The target is a SpoVT-AbrB domain-containing protein.

Target sequence: MGKTTRKVQITGGSTFIVSLPPEWVKRNGITKGSEISISDDGNDLVISSSNPDLPEVSKKIIIPPNYTGKPLQRLLTSSYISGFDTLSIVSKEKMGSELRDDIKRFSKVVMGIEIIEETSKSVVLQNVLNVKTFPLSKAIRRMSLNVGTMIEDTIKAIEDYDEELFQNVIERDDEVDRYQWYIYREVKNHCQYEDSNVFMLVLSRILERMADHTVNICIAMKDRKAVNGRMEMIDNLKFSLDVYNHAVESFYSKNFKVLDGIINQKSEINERKFKLLKILSYDVVLSSIAEEISRIGLYGTDIAELAMDLILSDKLEFSVQ

Starting minibinder sequence: SEYERRVYEEYPHFMSALGRAFARMVRLQAEDGFKDPLKFAYAVAIFAEVARRYRAEVERRLQ

A model of the two together, with the target as the first chain:
Amino acid sequence: MGKTTRKVQITGGSTFIVSLPPEWVKRNGITKGSEISISDDGNDLVISSSNPDLPEVSKKIIIPPNYTGKPLQRLLTSSYISGFDTLSIVSKEKMGSELRDDIKRFSKVVMGIEIIEETSKSVVLQNVLNVKTFPLSKAIRRMSLNVGTMIEDTIKAIEDYDEELFQNVIERDDEVDRYQWYIYREVKNHCQYEDSNVFMLVLSRILERMADHTVNICIAMKDRKAVNGRMEMIDNLKFSLDVYNHAVESFYSKNFKVLDGIINQKSEINERKFKLLKILSYDVVLSSIAEEISRIGLYGTDIAELAMDLILSDKLEFSVQ
Amino acid sequence: SEYERRVYEEYPHFMSALGRAFARMVRLQAEDGFKDPLKFAYAVAIFAEVARRYRAEVERRLQ
Repeated sequence: MGKTTRKVQITGGSTFIVSLPPEWVKRNGITKGSEISISDDGNDLVISSSNPDLPEVSKKIIIPPNYTGKPLQRLLTSSYISGFDTLSIVSKEKMGSELRDDIKRFSKVVMGIEIIEETSKSVVLQNVLNVKTFPLSKAIRRMSLNVGTMIEDTIKAIEDYDEELFQNVIERDDEVDRYQWYIYREVKNHCQYEDSNVFMLVLSRILERMADHTVNICIAMKDRKAVNGRMEMIDNLKFSLDVYNHAVESFYSKNFKVLDGIINQKSEINERKFKLLKILSYDVVLSSIAEEISRIGLYGTDIAELAMDLILSDKLEFSVQ
Repeated sequence: SEYERRVYEEYPHFMSALGRAFARMVRLQAEDGFKDPLKFAYAVAIFAEVARRYRAEVERRLQ
């Protein structure tokens, strides 16, 4: 990294040549015959190890200066999912502060969006993330890790009556939502007729729902001091987490017998739910936790079912081993 | 040809996979009650777009 200087040379009497920095060449896998992109921005030449060109997509929306709240959120979310390299949000009059705040919040709710220009009448958003630098498989893996750690930390917060950790888990739901919107955008715009892409859409929905159920447990528990049935909650949540962890691991292994074994745990999840419900029946709010924990486990079995659907989509013939 | 063989073999399987994935999305929404109809609506729209693109590509290859 850093500045380097190269002398320009002339070949064939009229052609100017400059060598590429060796470290850049190595880092970018440049070989004899490689194509590179040269962009002239008026002041500098910018050299990229390019794929020659997807066209840049620039979009513009024109809105009233006080167009805020849910209609704006729907418009911005639809724009994000439809895809853009830049989005210009423009008003005929000076934008109100609530509108600006809503746009700023949106840029933090989704992945890979930066505010690059702001005037009294406009905000320009730029997409800085794509499937080449952040593949769907990586996004799903990180989303899965976040959900798993949210559940683990919920167990720890129940063990310790840790109000701050409950609140921390509640706030981490935003990161799960960011991954989900990114996955929706990339599946919509970059589906290349691969079965795995449509199943990643479903998987992201399952993971988002598991995070929401985990958050509901945290909300029910965060202001509690002493709770009868605490160890039973922990035992059941550990069981649901174990189902989830096995399902995620087995999703990539595509082992039918392992997946079938996970799916067969549904009856035990439901049995555990009813036992926990009885223990928590003394408190209406706490009794909801039995359902929340069981939903986490059942979504784990849904991941295993989804993996089985994926296996069968790849086969003209299938036999149980 | 090998190209044509792939299209005829892959088309039913992809459409079946898409249908199973969509059916599962619908079941998840039903099991989840009232939660987040906007995210469901976006998922439905994406499934429709994927189906449209795939059918258009199959038709293009068969011409």

All structures and binding outcomes here are computed predictions, and none has been tested by experiment.

The first round puts glutamate in place of the binder's Met25, and binding is expected to decrease relative to the starting design. In the first helix, methionine lies against the target's Leu201, Val202 and Arg205. Glutamate gives up these contacts for a hydrogen bond to the target's Tyr184, probably a poor exchange that brings a charge into a largely nonpolar patch. The starting design remains the current lead.

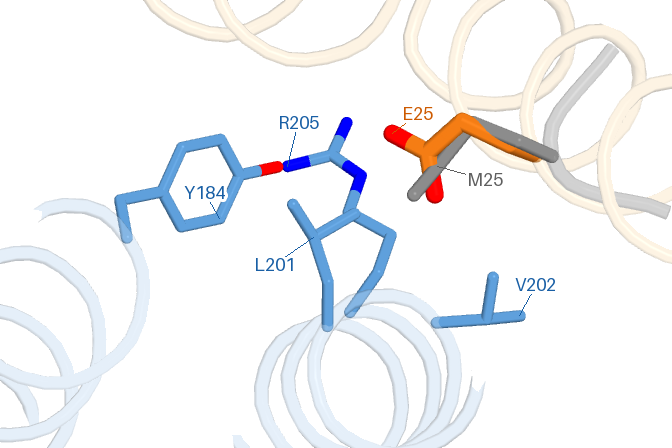
Glutamate in place of Met25 beside the target's Tyr184, Leu201, Val202 and Arg205, with the old side chain gray, the new one orange and target residues blue. In every panel, a dashed line is a polar contact in that particular model; the text counts only contacts that most of the models share.

Glutamate in place of Leu38, in the binder's second helix, is a probable improvement. Leucine only grazes the target's Arg74, whereas glutamate forms a salt bridge with it. Pairing with this positive charge plausibly accounts for the gain, and the variant becomes the current lead.

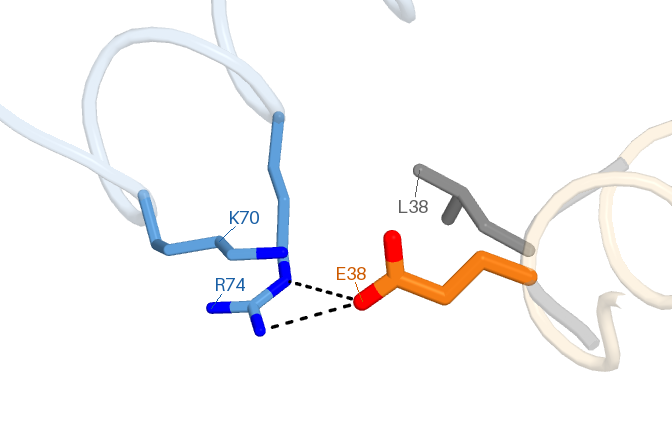
Glutamate in place of Leu38, with the target's Lys70 and Arg74.

With valine in place of the binder's Phe14, predicted binding remains comparable to that of the current lead. The first-helix phenylalanine rests on the target's Asp195, while the shorter valine makes no lasting contact. The ring apparently contributes little in this pose, and the replacement is not kept.

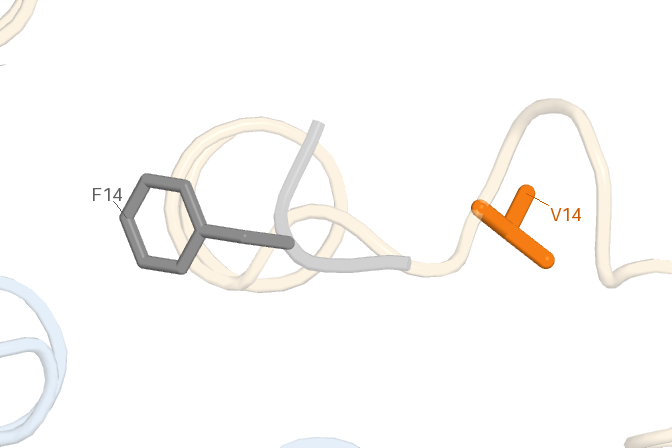
Valine in place of Phe14, with the old binder laid onto the new pose and no target residue close enough to draw.

If the binder takes on tyrosine in place of Phe14 and histidine in place of Asp36, its engagement will likely be impaired. Tyrosine loosens the ring's contact with the target's Asp195. In the loop between the binder's helices, aspartate only skims the target's Arg209, and histidine is similarly marginal against Arg205, Glu208 and Asp212. Losing a negative charge near arginines may matter, but the two effects cannot be separated. Both replacements are dropped.

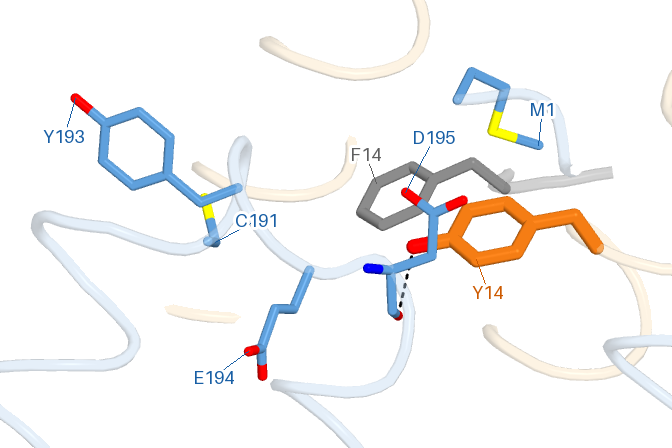
Tyrosine in place of Phe14, with the target's Cys191, Tyr193, Glu194 and Asp195.

The predicted outcome for phenylalanine in place of Arg6 and serine in place of Asp32, both in the binder's first helix, is a large loss. The variant cannot be placed reliably on the target, so its contacts are unknown. In the current lead, Arg6 has no persistent partner, while Asp32 forms salt bridges with the target's Arg209 and Arg295 and a hydrogen bond with Tyr299. Removing that network is the likelier cause, although neither replacement is tried alone. The pair is discarded.

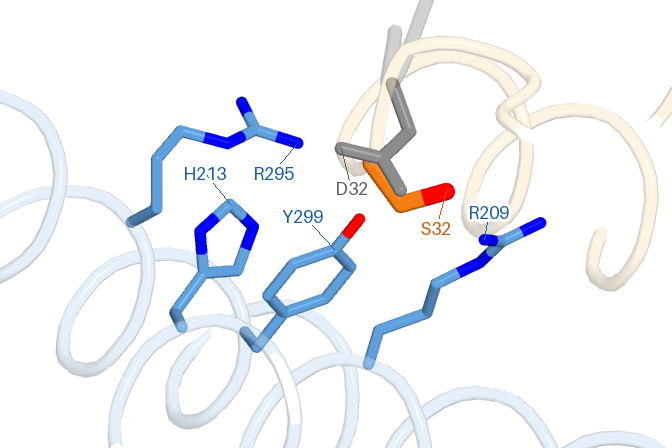
Serine in place of Asp32, laid onto the earlier design's pose, with the target's Arg209, His213, Arg295 and Tyr299.

Once glutamine stands in place of the binder's Arg53, binding is expected to stay level with the current lead. This second-helix arginine brushes the target's Lys188 and Asn189, and glutamine makes a hydrogen bond to the Lys188 backbone. A neutral side chain should suit the neighborhood of a lysine, but contacts lost elsewhere may offset any benefit. The current lead stands.

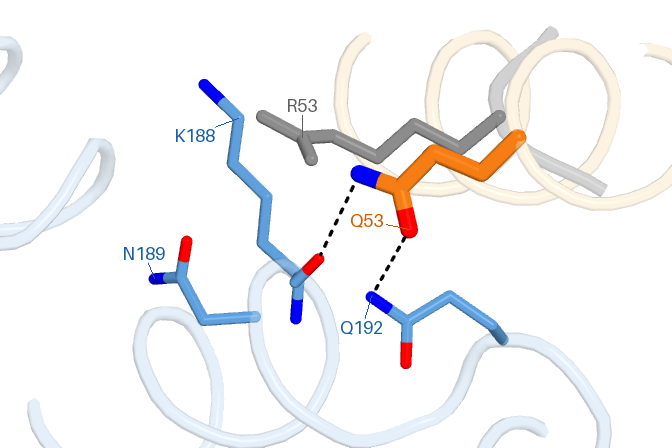
Glutamine in place of Arg53, with the target's Lys188, Asn189 and Gln192.

Methionine in place of Tyr42, in the binder's second helix, is probably neutral. Both side chains lie against the target's Thr77, Ile81, Trp181 and Tyr184, suggesting that a flexible nonpolar chain covers this surface about as well as a ring. The current lead is unchanged.

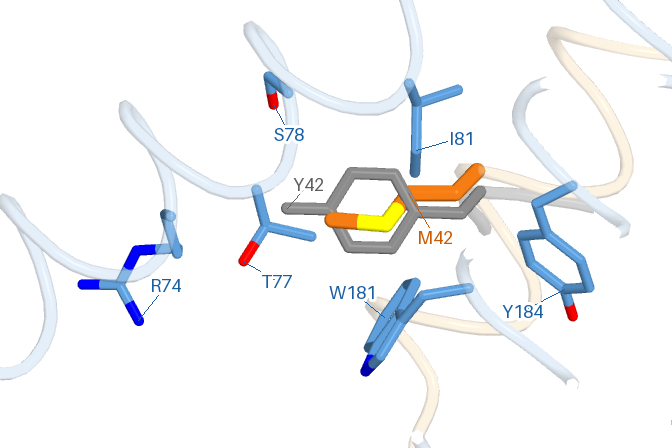
Methionine in place of Tyr42, with the target's Thr77, Ile81, Trp181 and Tyr184.

Modelled binding improves after a round that gives the binder histidine in place of Arg24, methionine in place of Tyr42 and leucine in place of Phe47. Histidine gives up arginine's salt bridges to the target's Glu305 and Asp309, but hydrogen-bonds to Asp309, keeps Leu306 and reaches Val202. Methionine retains the target's Thr77, Trp181 and Tyr184, while leucine keeps Leu201 and loses Val198 and Val202.

Elsewhere, the binder's Arg20 gains a salt bridge to the target's Asp309, and Met25 regains its Val202 contact. Smaller side chains may let the helices settle differently. Methionine alone was neutral, so the gain probably involves the other replacements, though neither is isolated. All three enter the current lead.

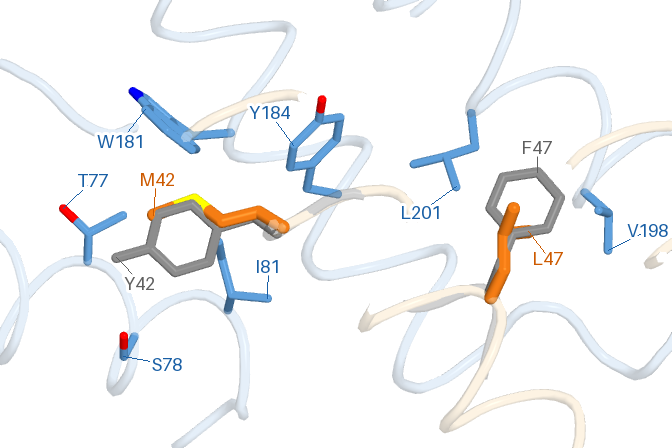
Methionine in place of Tyr42 and leucine in place of Phe47, with the target's Ile81, Trp181, Tyr184, Val198 and Leu201.

If the binder carries serine in place of Ala43, its engagement will likely be preserved. This second-helix alanine touches the target's Tyr184 and Leu201, and serine keeps only Tyr184. The binder's Met25 picks up the Leu201 contact, perhaps compensating. Serine is not adopted.

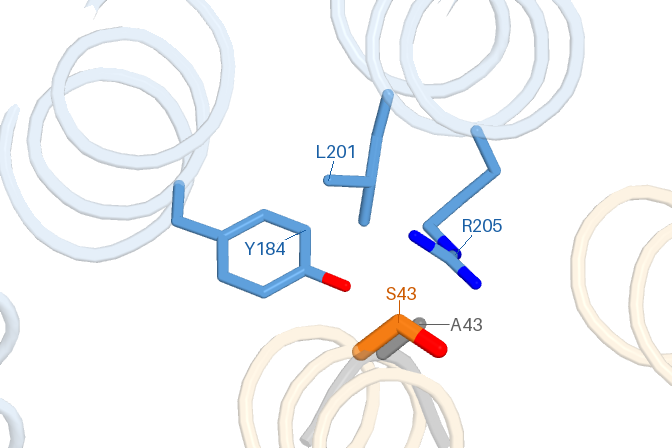
Serine in place of Ala43, with the target's Tyr184, Leu201 and Arg205.

For a binder with isoleucine in place of Arg20, glutamate in place of Lys35 and leucine in place of Tyr54, the computed outcome is a loss. Isoleucine still meets the target's Phe199 but cannot reproduce arginine's salt bridge to Asp309 or hydrogen bond to Ser313. In the loop, glutamate keeps the backbone hydrogen bond to the target's Arg205 but loses lysine's contact with Arg209. Leucine, like tyrosine, rests on the target's Tyr193. The missing Arg20 bonds are a plausible cause, though any of the three could contribute, and none is kept.

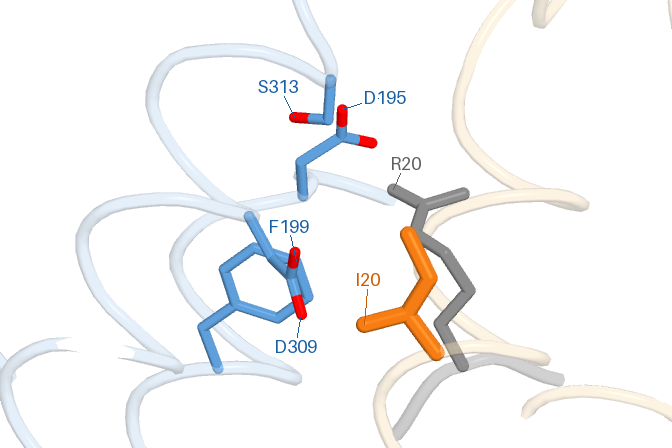
Isoleucine in place of Arg20, with the target's Asp195, Phe199, Asp309 and Ser313.

With tyrosine in place of Phe14 and phenylalanine in place of Leu18, both in the binder's first helix, binding is expected to fall below that of the current lead. Phe14 now lies against the target's Tyr193, Glu194 and Val198, whereas tyrosine touches only Asp195. Position 18 contacts the target's Val198 with either side chain. The added bulk may displace the ring at position 14. Both tyrosine variants fare worse, but each carries a second replacement, so tyrosine cannot be singled out. The pair is set aside.

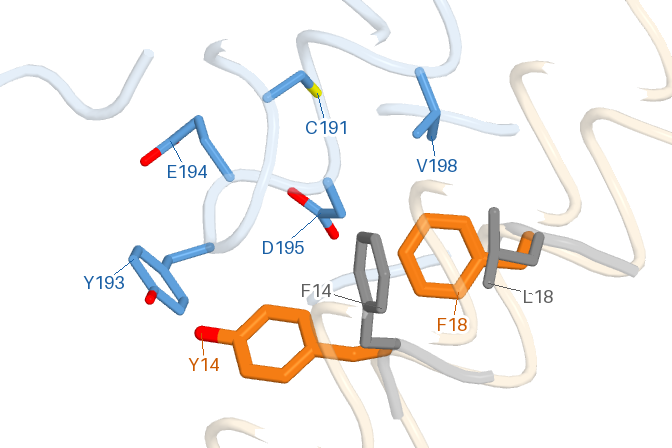
Tyrosine in place of Phe14 and phenylalanine in place of Leu18, with the target's Tyr193, Glu194, Asp195 and Val198.

Tyrosine in place of the binder's Ala21 is a probable impairment, and a large one. Alanine sits against the target's Phe199, and tyrosine additionally reaches Val198, Val202 and Leu306. However, the binder's Phe14, Ala17 and Arg20 each lose a contact, suggesting that the ring wedges the first helix out of position. Alanine stays.

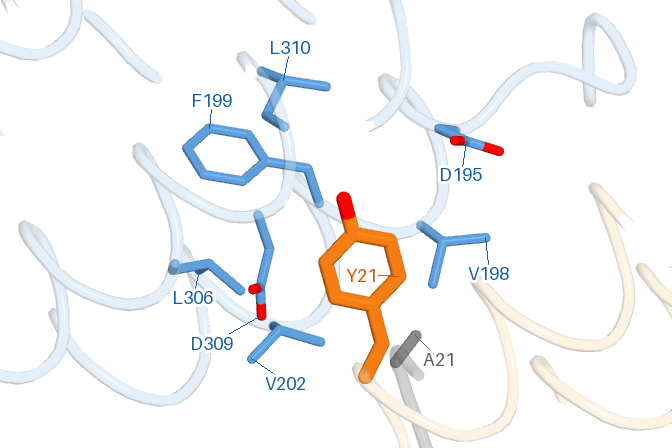
Tyrosine in place of Ala21, with the target's Val198, Phe199, Val202 and Leu306.

Predicted binding deteriorates with serine in place of Ala43 and alanine in place of Tyr54 in the binder's second helix. Serine again keeps the target's Tyr184 and loses Leu201. Alanine still touches the target's Tyr193, but offers far less surface than a ring. Since serine alone was neutral on this same lead, shortening Tyr54 is the likely cause, either alone or in combination. Neither replacement is retained.

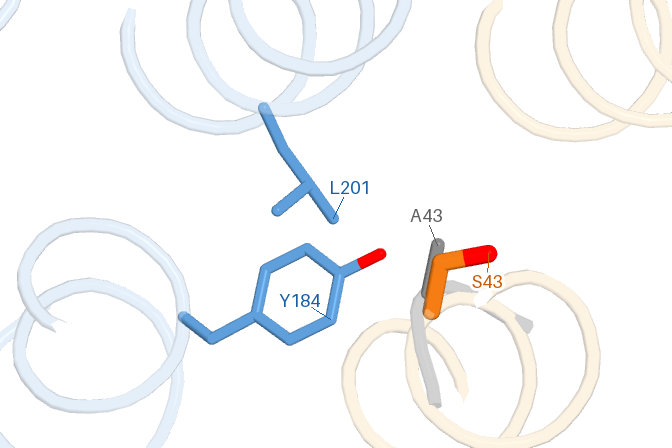
Serine in place of Ala43, with the target's Tyr184 and Leu201.

If valine is put in place of the binder's Ala43, engagement will likely be maintained. Valine keeps both of alanine's contacts, with the target's Tyr184 and Leu201. The site appears to accept several small side chains without rewarding the extra bulk, and the current lead keeps alanine.

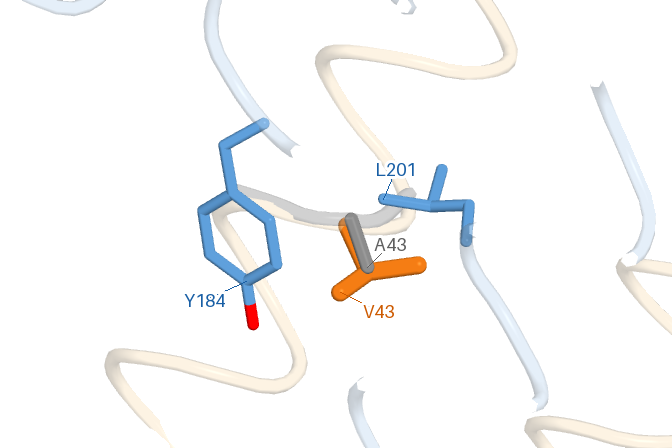
Valine in place of Ala43, with the target's Tyr184 and Leu201.

Against the current lead, the predicted outcome for arginine in place of the binder's Tyr8 and glutamine in place of Arg53 is a gain. Neither side chain at position 8, in the first helix, makes a sustained target contact. Glutamine keeps the hydrogen bond that Arg53 now makes to the target's Lys188 backbone and loses one to Asn189. Elsewhere, the binder's Arg6 gains a salt bridge to the target's Glu23. Glutamine alone was neutral on an earlier lead, and the contacts do not clearly explain the gain. Both replacements are carried forward.

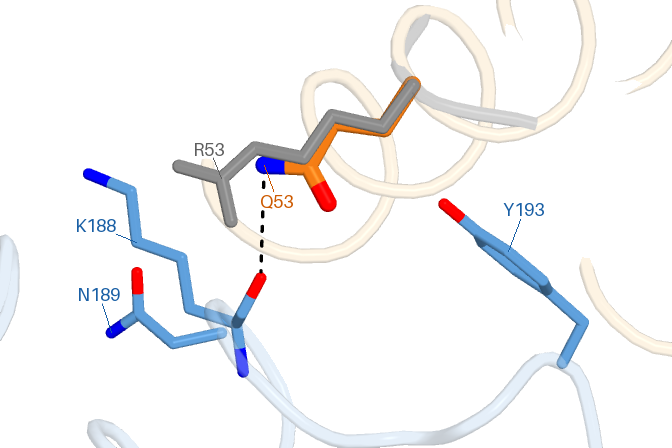
Glutamine in place of Arg53, with the target's Lys188, Asn189 and Tyr193.

This variant is the best overall, with a confidently modelled interface and far better predicted binding than the starting design. It carries Arg8, His24, Glu38, Met42, Leu47 and Gln53.

Final sequence: SEYERRVREEYPHFMSALGRAFAHMVRLQAEDGFKDPEKFAMAVAILAEVARQYRAEVERRLQ

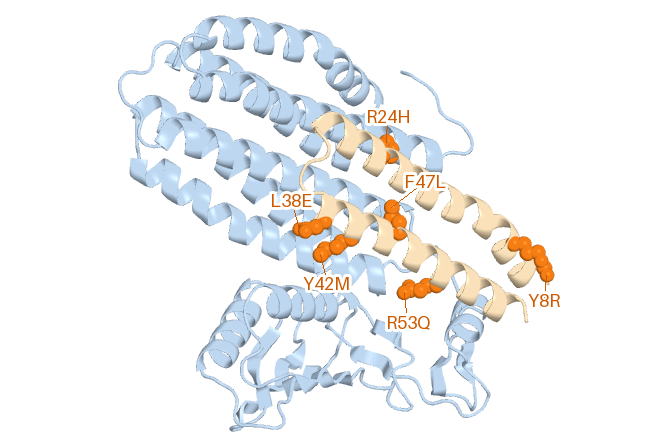
The final complex, with the target pale blue, the binder pale orange and side chains that differ from the start as orange spheres.

The predictions favor a nonpolar center matched to the target's Val198, Phe199, Leu201 and Val202, with a small residue at binder position 21, methionine at 25 and leucine at 47. Along the second helix, methionine or tyrosine at 42 suits the target's Trp181 and Tyr184, alanine, serine or valine fits at 43, and tyrosine at 54 appears preferable against the target's Tyr193.

Around this center, they favor complementary polar groups: binder Asp32 facing the target's Arg209 and Arg295, and binder Arg20 and His24 facing Asp309, although the evidence for each comes from combined replacements. Glutamate at 38 helps when introduced near the target's Arg74, though that salt bridge is not evident in the final model. The predictions most clearly disfavor a bulky ring at 21 and a negative charge at 25, and they caution against removing Asp32 or Arg20, or shortening Tyr54.